User: The target is a PadR family transcriptional regulator from Bacillota, and the binder is an antibody Fv.
Target sequence: MDQEMMKGSIDLILLSLIAQRDAYGYEIIKVLKELSNDTYEMSEGTLYAALKRLEKKGWVESYWQGTEGGRRKYYRLTDEGGVALENKQENWEWMNALVRKSSEGLT
Starting binder, heavy then light chain: VH: EVQLVESGGGLVQPGGSLRLSCAASGFTISKYNMSWVRQAPGKGLEWVSLIEKRRGSTYYADSVKGRFTISRDNSKNTLYLQMNSLRAEDTAVYYCARLNPASSTGIFDVWGQGTLVTVSS VL: DIQMTQSPSSLSASVGDRVTITCQASQDVIFDLNWYQQKPGKAPKLLIYDAYTLQTGVPSRFSGSGSGTDFTFTISSLQPEDIATYYCQQNFMLPLTFGQGTKVEIK

Here is the predicted structure of the unmutated complex.
Amino acid sequence: MDQEMMKGSIDLILLSLIAQRDAYGYEIIKVLKELSNDTYEMSEGTLYAALKRLEKKGWVESYWQGTEGGRRKYYRLTDEGGVALENKQENWEWMNALVRKSSEGLT
Amino acid sequence: EVQLVESGGGLVQPGGSLRLSCAASGFTISKYNMSWVRQAPGKGLEWVSLIEKRRGSTYYADSVKGRFTISRDNSKNTLYLQMNSLRAEDTAVYYCARLNPASSTGIFDVWGQGTLVTVSS
Amino acid sequence: DIQMTQSPSSLSASVGDRVTITCQASQDVIFDLNWYQQKPGKAPKLLIYDAYTLQTGVPSRFSGSGSGTDFTFTISSLQPEDIATYYCQQNFMLPLTFGQGTKVEIK
């Protein structure tokens, strides 16, 4: 997996995962590795830096959850985060379409 | 000016009860996660309890679970700690603290000056 | 539960000295590590959060570093008003836990 391309898409990927359900950090890393067929393993440093950036933007927020393990920090999408996700998804689709059309003319 | 002012501390016998109050000013308490942190005389800091802004979910240290209840009254902009079945080891200064909403939960960015609870015969 | 161990328990230094305090977590907290200053008879005050980030209004002589289990707090040039006890605290899991404190004195 191209690490530079992943950096440019981290916010979209994390917002997309968290929109499916609230998650804690290790769970996000595990799911992303599985979804990439073991081709990408996000470092904890990269993940938590991105989560803190998304929190500062007001797109995700953290809380504590579980019964005996109500000790883990979970992340959920905010209303502002939902709007940001929709905008990023639209931009991704437009970019993907542009890249395809541009590639038809190259060689 | 953002402030937290605790009250309700005092001397109580073992097995007794107290309710601590924390009056907030300069911000709306319902928009923040809030917590109690205590410090026994000459000792370090110990987290006691936390109440979340969104769901109002509550969490307690094992040492106080079942005996203490955190709550808030949004109309009075006030946080409470109901302490029952008090023990000598509950003797401490009790701080009310606000959690920073712009960062991960569990970071205490505003503290009150504390109220002393003494539990002795 | 995550235990936080500070070193040293106390220290004496001269005005202008560099002061370093370490904090070790019993398990990985990534960079969910915060530093507080408590002057005698006063409430604690947040200095640094997320291992590195200076709280607004805190002098730049204070800094933090580290990740995972090993963290460092530094006062680059000790001032008389820095006499206090300093605490590290993790917010990775409940229960939230503090180090035992490091008392800093001028000599």
């Amino acid at each position: 997996m191209d690490q530079e391309m992943m950096k440019g898409s981290i916010d979209l990927i994390l917002l997309s995962l968290i929109a499916q359900r609230d998650a804690y950090g290790y769970e996000i890393i595990k799911v992303l590795k599985e979804l990439s067929n073991d081709t990408y393993e996000m470092s904890e440093g990269t993940l938590y830096a991105a989560l803190k950036r998304l929190e500062k933007k007001g797109w995700v927020e953290s809380y504590w959850q579980g019964t005996e393990g109500g000790r883990r920090k979970y992340y959920r999408l905010t209303d502002e985060g939902g709007v940001a996700l929709e905008n990023k998804q639209e931009n991704w689709e437009w970019m993907n379409a542009l890249v395809r059309k541009s590639s038809e003319g190259l060689t | 000016e953002v402030q937290l002012v605790e009250s309700g501390g005092g001397l109580v016998q073992p097995g007794g009860s107290l309710r601590l109050s924390c009056a907030a000013s300069g911000f709306t308490i319902s928009k923040y996660n809030m917590s109690w942190v205590r410090q026994a005389p000459g000792k370090g800091l110990e987290w006691v309890s936390l109440i979340e802004k969104r769901r109002g979910s509550t969490y307690y240290a094992d040492s106080v679970k079942g005996r203490f209840t955190i709550s808030r009254d949004n109309s009075k902009n006030t946080l409470y700690l109901q302490m029952n079945s008090l023990r000598a080891e509950d003797t401490a200064v009790y701080y009310c603290a606000r959690l920073n909403p712009a960062s991960s939960t569990g970071i205490f960015d505003v503290w009150g000056q504390g109220t002393l609870v003494t539990v002795s015969s | 539960d995550i235990q936080m161990t500070q070193s040293p328990s106390s220290l004496s230094a001269s005005v202008g000295d560099r002061v370093t305090i370490t904090c070790q977590a019993s398990q990985d907290v990534i960079f969910d590590l915060n530093w507080y200053q408590q002057k005698p008879g006063k409430a604690p005050k947040l200095l640094i959060y997320d291992a590195y980030t200076l709280q607004t209004g805190v002098p730049s002589r204070f800094s933090g570093s580290g990740s995972g289990t090993d963290f460092t707090f530094t006062i680059s040039s000790l001032q008389p008003e820095d006499i206090a006890t300093y605490y590290c605290q993790q917010n990775f899991m409940l229960p939230l836990t503090f180090g035992q404190g490091t008392k800093v004195e001028i000599k």
Where do they meet?

Expert: Every structure and binding outcome here is a computer prediction from modeled complexes, not a measurement. Residues are numbered sequentially along each chain. The modeled site joins a target helix (E44 to K56) to nearby strands (E61 to Q65, and K73). Heavy CDR-H2 and CDR-H3 meet the strands around W64, where heavy L50, Y59 and T105 pack. Light D32 and D50 form salt bridges with the target's K52, and D32 also reaches K73.

User: Trial 1 is the edit heavy A102→K, in CDR-H3. What is its impact on binding strength?

Expert: Binding strength is predicted to increase, so K102 joins the current lead. Both side chains make only slight contact with the target's E55 and K56. Nearby, heavy S104 trades a hydrogen bond with E55 for one with K73. Lysine's positive charge near E55 may help, though K56 is just as close.

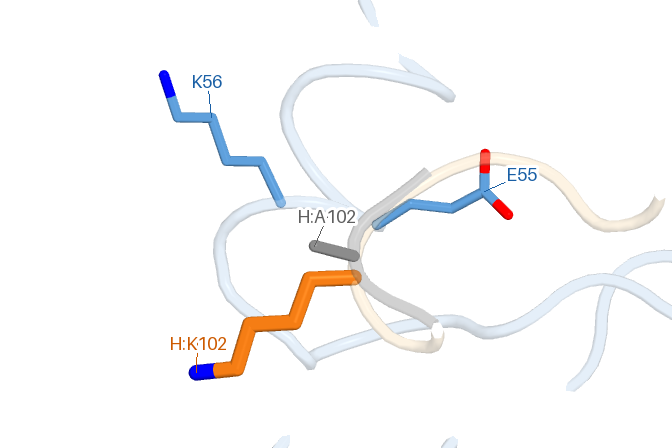
Heavy A102→K beside the target's E55 and K56, with the old side chain gray, the new one orange and the target blue. Dashes in these pictures mark polar contacts in a single prediction; the description keeps to bonds found in a majority of the models.

User: Trial 2 is heavy S104→I, also in CDR-H3. Does it gain or lose affinity compared with the current lead?

Expert: It is predicted to lose affinity, by a large margin, and the lead stands. S104 hydrogen-bonds to and packs against the target's K73, whereas I104 can't be placed reliably in the model. A likely reason is that isoleucine is bulkier and has no polar group to offer the lysine.

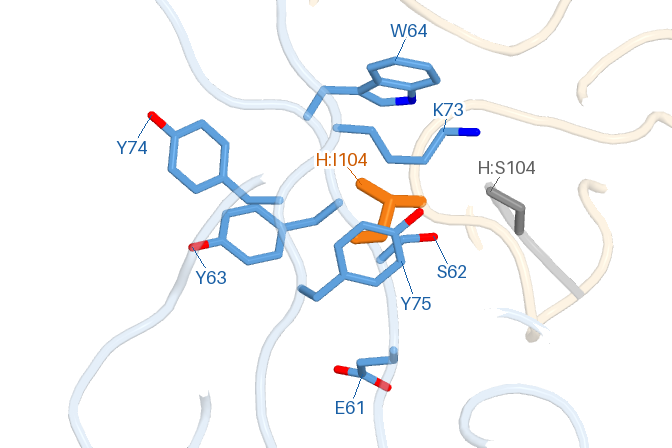
Heavy S104→I laid onto the earlier design's pose, near the target's E61, S62, Y63, W64 and K73.

User: Trial 3 pairs heavy E52→M in CDR-H2 with heavy K102→G. Would that leave the binder binding any differently?

Expert: Yes, far more weakly by prediction, so neither edit is kept. In the lead, E52's side chain hydrogen-bonds to the backbone of the target's W64 and packs on Y63, while K102 touches E55 and K56 lightly. Neither replacement gets a dependable position. Methionine can't supply glutamate's charge or polar contact, which may matter, but the pair doesn't show which edit does the harm.

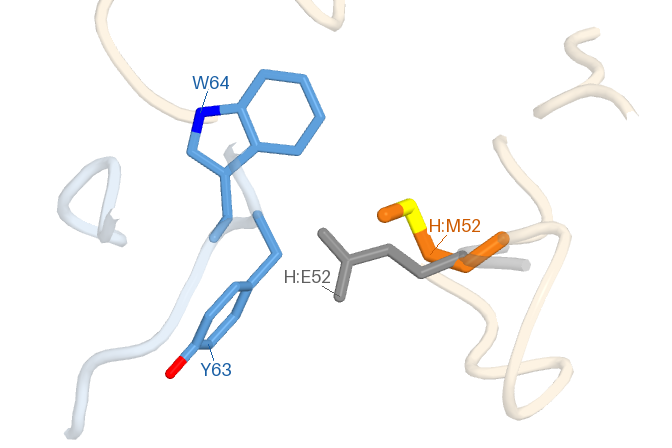
Heavy E52→M near the target's Y63 and W64.

User: Trial 4 is heavy T105→S in CDR-H3. Does it improve binding, or is it a liability?

Expert: It's a predicted liability, and T105 stays. S105 keeps the backbone hydrogen bond to the target's S62 and some packing on W64. It loses the hydrogen bond to W64 and the packing on S62, Y63 and K73. Serine lacks threonine's methyl group, which probably accounts for some of the lost packing.

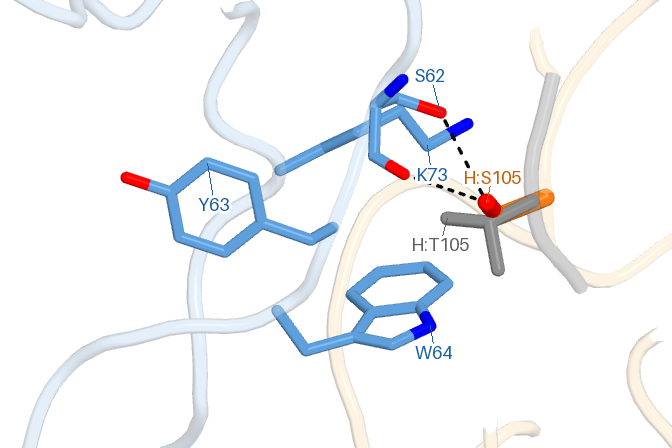
Heavy T105→S among the target's S62, Y63, W64 and K73.

User: Trial 5 moves to the light chain: D50→R in CDR-L2. Is binding better, or not?

Expert: Not better; it's predicted to be far worse, and the lead is unchanged. D50 packs on the target's K52 and forms a salt bridge with it. R50 has no trustworthy placement. The likely problem is charge: arginine would put a second positive group where lysine has an acidic partner.

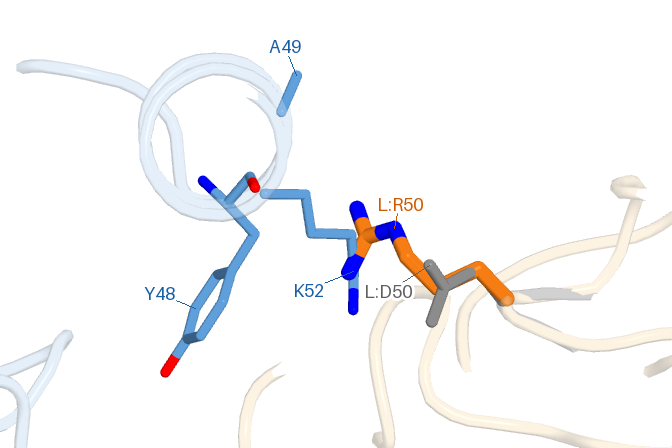
Light D50→R laid onto the earlier design's pose, near the target's Y48, A49 and K52.

User: Trial 6 combines heavy K53→Y in CDR-H2 with heavy P101→K in CDR-H3. Could they give a tighter hold on the target?

Expert: Yes, a tighter hold is predicted, and both edits enter the current lead. K53 has a salt bridge with the target's E61; Y53 replaces it with a hydrogen bond and packing on the same residue. Position 101 has no lasting target contact before or after. Tyrosine's larger, still polar side chain may suit E61, but the edits aren't separated. There is a cost too, as light L94 loses its contacts with R71.

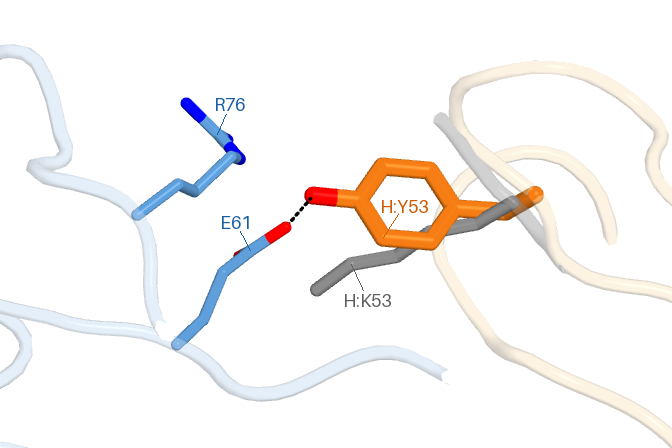
Heavy K53→Y near the target's E61 and R76.

User: Trial 7 is heavy E52→Q/light N91→D, the second in CDR-L3. What do they do to binding strength?

Expert: Binding strength is predicted to fall sharply, so both are dropped. E52 hydrogen-bonds to W64's backbone and packs on the target's Y63 and W64; N91's backbone hydrogen-bonds to K73. The model places neither new residue confidently. Glutamine stays polar but loses the negative charge, so that charge may matter at 52. The separate effect of N91→D is unknown.

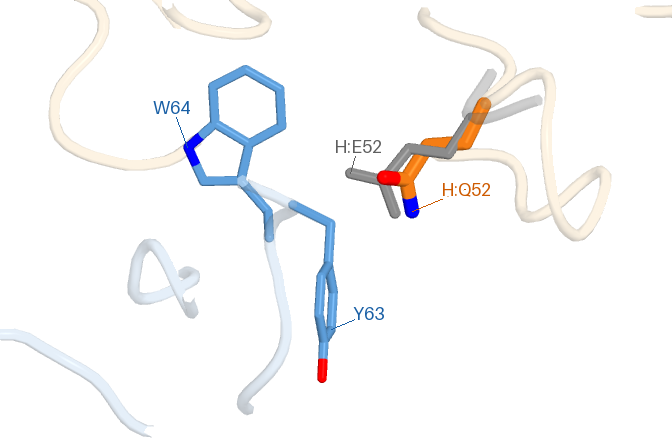
Heavy E52→Q near the target's Y63 and W64.

User: Trial 8 is heavy T105→A/light N91→D. Does this variant gain or lose affinity?

Expert: It is predicted to lose a great deal, and the lead holds. A105 keeps its backbone hydrogen bond to the target's S62 but no longer packs on Y63 or K73. D91 keeps the backbone bond to K73 and even adds a salt bridge. The smaller alanine may cost packing, yet the contacts don't fully explain so large a drop.

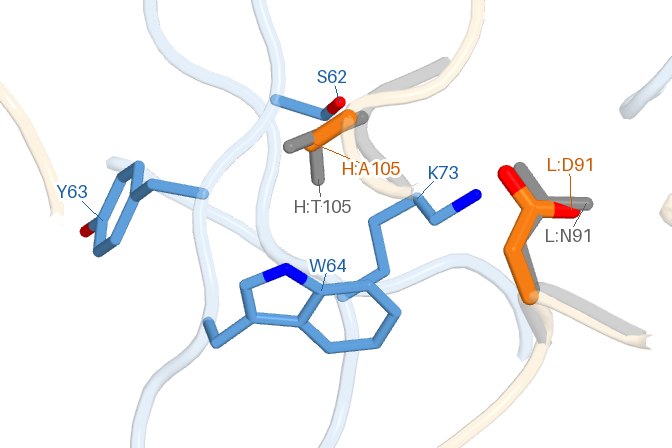
Heavy T105→A and light N91→D around the target's S62, Y63, W64 and K73.

User: Trial 9 changes three residues: heavy R54→Y, heavy S104→G and light F31→G in CDR-L1. Does the binder bind any differently?

Expert: No, essentially the same by prediction, so the lead isn't replaced. Y54 still packs on the target's R76, without arginine's like charge. G104 keeps the backbone hydrogen bond to E55 but loses packing on K73. G31 gives up packing on G45 and K52 and gains a backbone hydrogen bond to Y48. Gains and losses may offset one another.

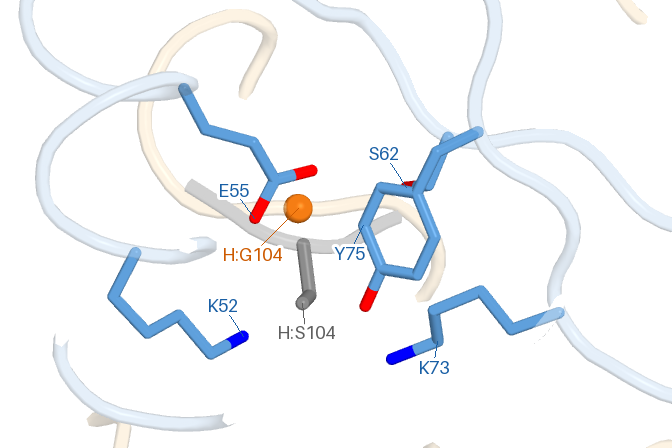
Heavy S104→G near the target's K52, E55, S62 and K73.

User: Trial 10 is heavy R55→D/L99→E/S103→L, one edit in CDR-H2 and two in CDR-H3. Improvement or liability?

Expert: It's a predicted improvement, and all three edits are carried forward. The contacts don't explain it. R55 packs on the target's Y63 and hydrogen-bonds to Q65, and D55 loses both. Residue 99 has no steady contact either way, and 103 makes only slight ones. Added negative charge may suit a site rich in lysine and arginine, but no single edit can be credited. S104 now hydrogen-bonds to K52 as well as E55.

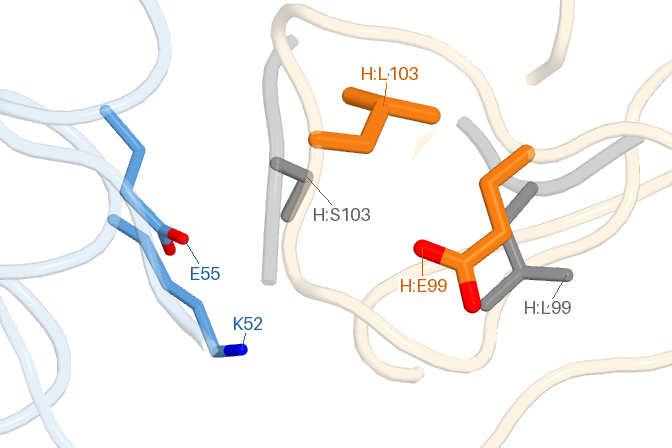
Heavy S103→L and L99→E near the target's K52 and E55.

User: Trial 11 is light D32→E in CDR-L1. Is binding better, or not?

Expert: Not better; it's predicted to be unchanged, and D32 remains. E32 keeps the salt bridges with the target's K52 and K73 and adds packing on both, and on Y48. The shared negative charge probably explains why the swap is tolerated.

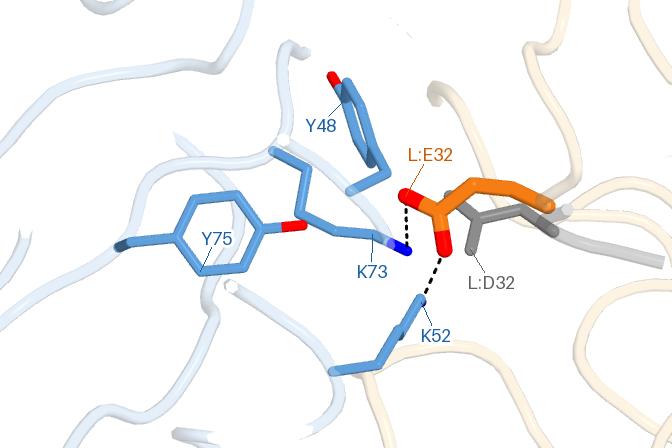
Light D32→E near the target's Y48, K52 and K73.

User: Trial 12 is heavy R54→Y/heavy T105→A/light F92→Y, the last in CDR-L3. Could it tighten the hold?

Expert: No, the hold is predicted to stay similar, and the lead is kept. Y54 again packs on the target's R76. A105 loses the hydrogen bond to W64 and the packing on Y63 and K73. Y92 swaps F92's packing on Y48 for light contacts with Y48, W64 and K73. Losing the like charge near R76 might offset the losses at 105, but the trial can't confirm that.

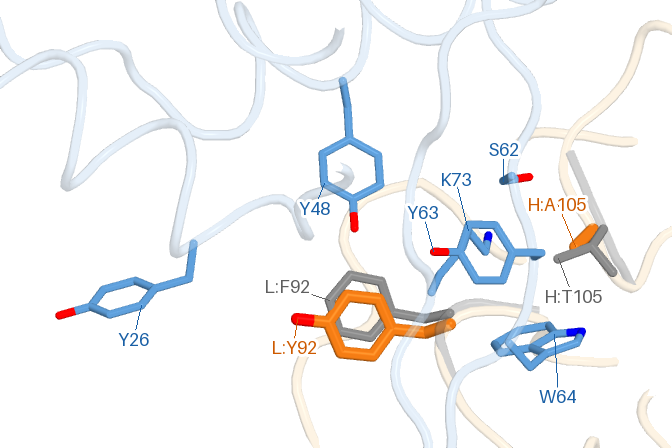
Heavy T105→A and light F92→Y near the target's Y48, S62, Y63, W64 and K73.

User: Trial 13 is heavy S104→G/light F92→Y. What is the impact on binding strength?

Expert: Binding strength is predicted to decrease, and neither edit is adopted. S104's hydrogen bonds to the target's K52 and E55 disappear, leaving G104 with slight contacts to E55 and S62. Light Y49 also loses its hydrogen bond to K56. Glycine has no side chain to replace serine's polar group, though F92→Y could contribute.

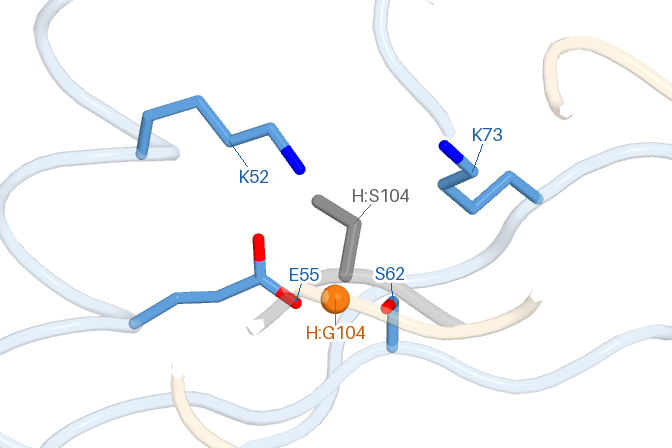
Heavy S104→G, from the paired edit, near the target's K52, E55, S62 and K73.

User: Trial 14 is heavy S104→G alone. Does it gain or lose affinity?

Expert: It is predicted to lose affinity, so S104 stays. The same hydrogen bonds to the target's K52 and E55 vanish, which suggests that the serine hydroxyl matters here. This edit is enough to weaken predicted binding without F92→Y. In trial 9, the lead's S104 bonded to E55 through its backbone, which glycine could keep.

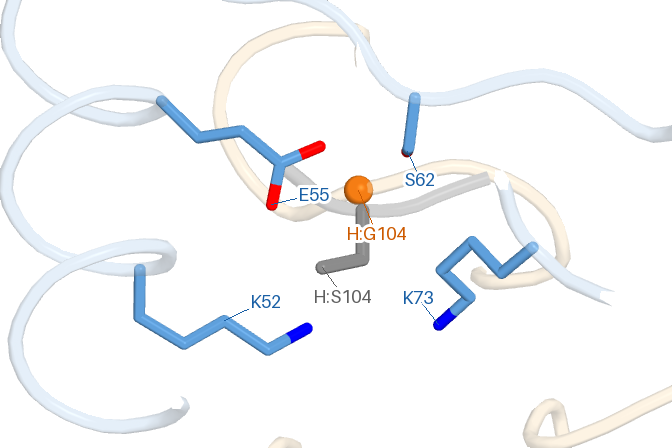
Heavy S104→G as a single edit, near the target's K52, E55, S62 and K73.

User: Trial 15 is heavy Y53→F/light I30→V/light N91→A. Would it bind any differently?

Expert: Yes, far more weakly by prediction, and the lead is final. F53 loses both the hydrogen bond to and the packing on the target's E61, plausibly because it lacks tyrosine's hydroxyl. V30 still packs on E44 and Y48, and A91 keeps the backbone hydrogen bond to K73. The share of each edit remains unresolved.

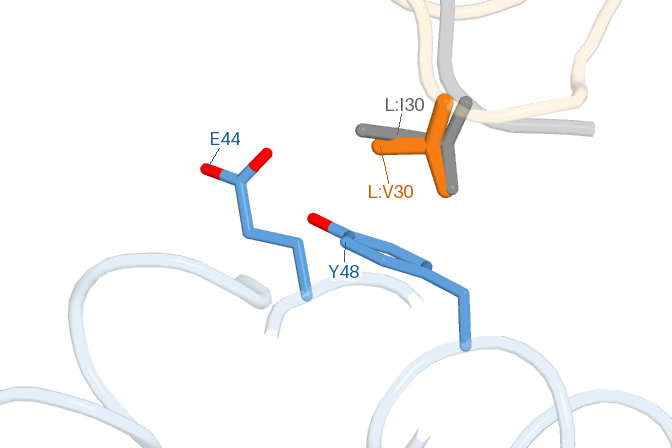
Light I30→V near the target's E44 and Y48.

User: Which design ends up best, and what does this target want from a binder?

Expert: The best is the lead from trial 10, carrying heavy K53→Y, R55→D, L99→E, P101→K, A102→K and S103→L. It is predicted to bind far better than the start, with moderate confidence in its modeled interface.
Final binder, heavy then light chain: VH: EVQLVESGGGLVQPGGSLRLSCAASGFTISKYNMSWVRQAPGKGLEWVSLIEYRDGSTYYADSVKGRFTISRDNSKNTLYLQMNSLRAEDTAVYYCARENKKLSTGIFDVWGQGTLVTVSS VL: DIQMTQSPSSLSASVGDRVTITCQASQDVIFDLNWYQQKPGKAPKLLIYDAYTLQTGVPSRFSGSGSGTDFTFTISSLQPEDIATYYCQQNFMLPLTFGQGTKVEIK

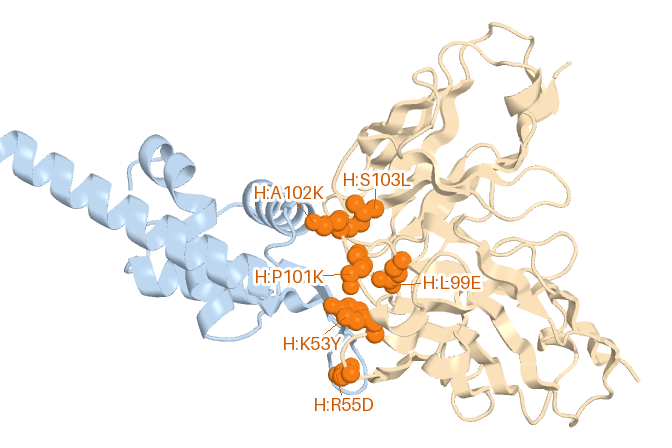
The whole final complex, with the target pale blue, the binder pale orange and the side chains that differ from the start as orange spheres.

Expert: The predictions favor acidic light-chain residues facing the target's K52 and K73. At 32, aspartate and glutamate do equally well; at 50, keep aspartate and avoid arginine. At heavy 104, they favor a small polar serine that can reach K52 and E55, not bulky isoleucine. Glycine is a liability in the final lead, though an earlier triple edit tolerated it.

Around W64, heavy L50 and Y59 supply packing but were never varied. Threonine is favored over serine at heavy 105; alanine is less clear, neutral in one combination and far worse in another. Glutamate at heavy 52 and asparagine at light 91 look worth keeping, since every combination changing either did far worse, but neither was tested alone. Tyrosine at heavy 53 seems to suit E61, again only from combined edits. Heavy 54 appears more forgiving: tyrosine was neutral in both combinations that included it.

Finally, contacts aren't the whole story: the edits of trial 10 lost some at heavy 55, yet predicted binding improved.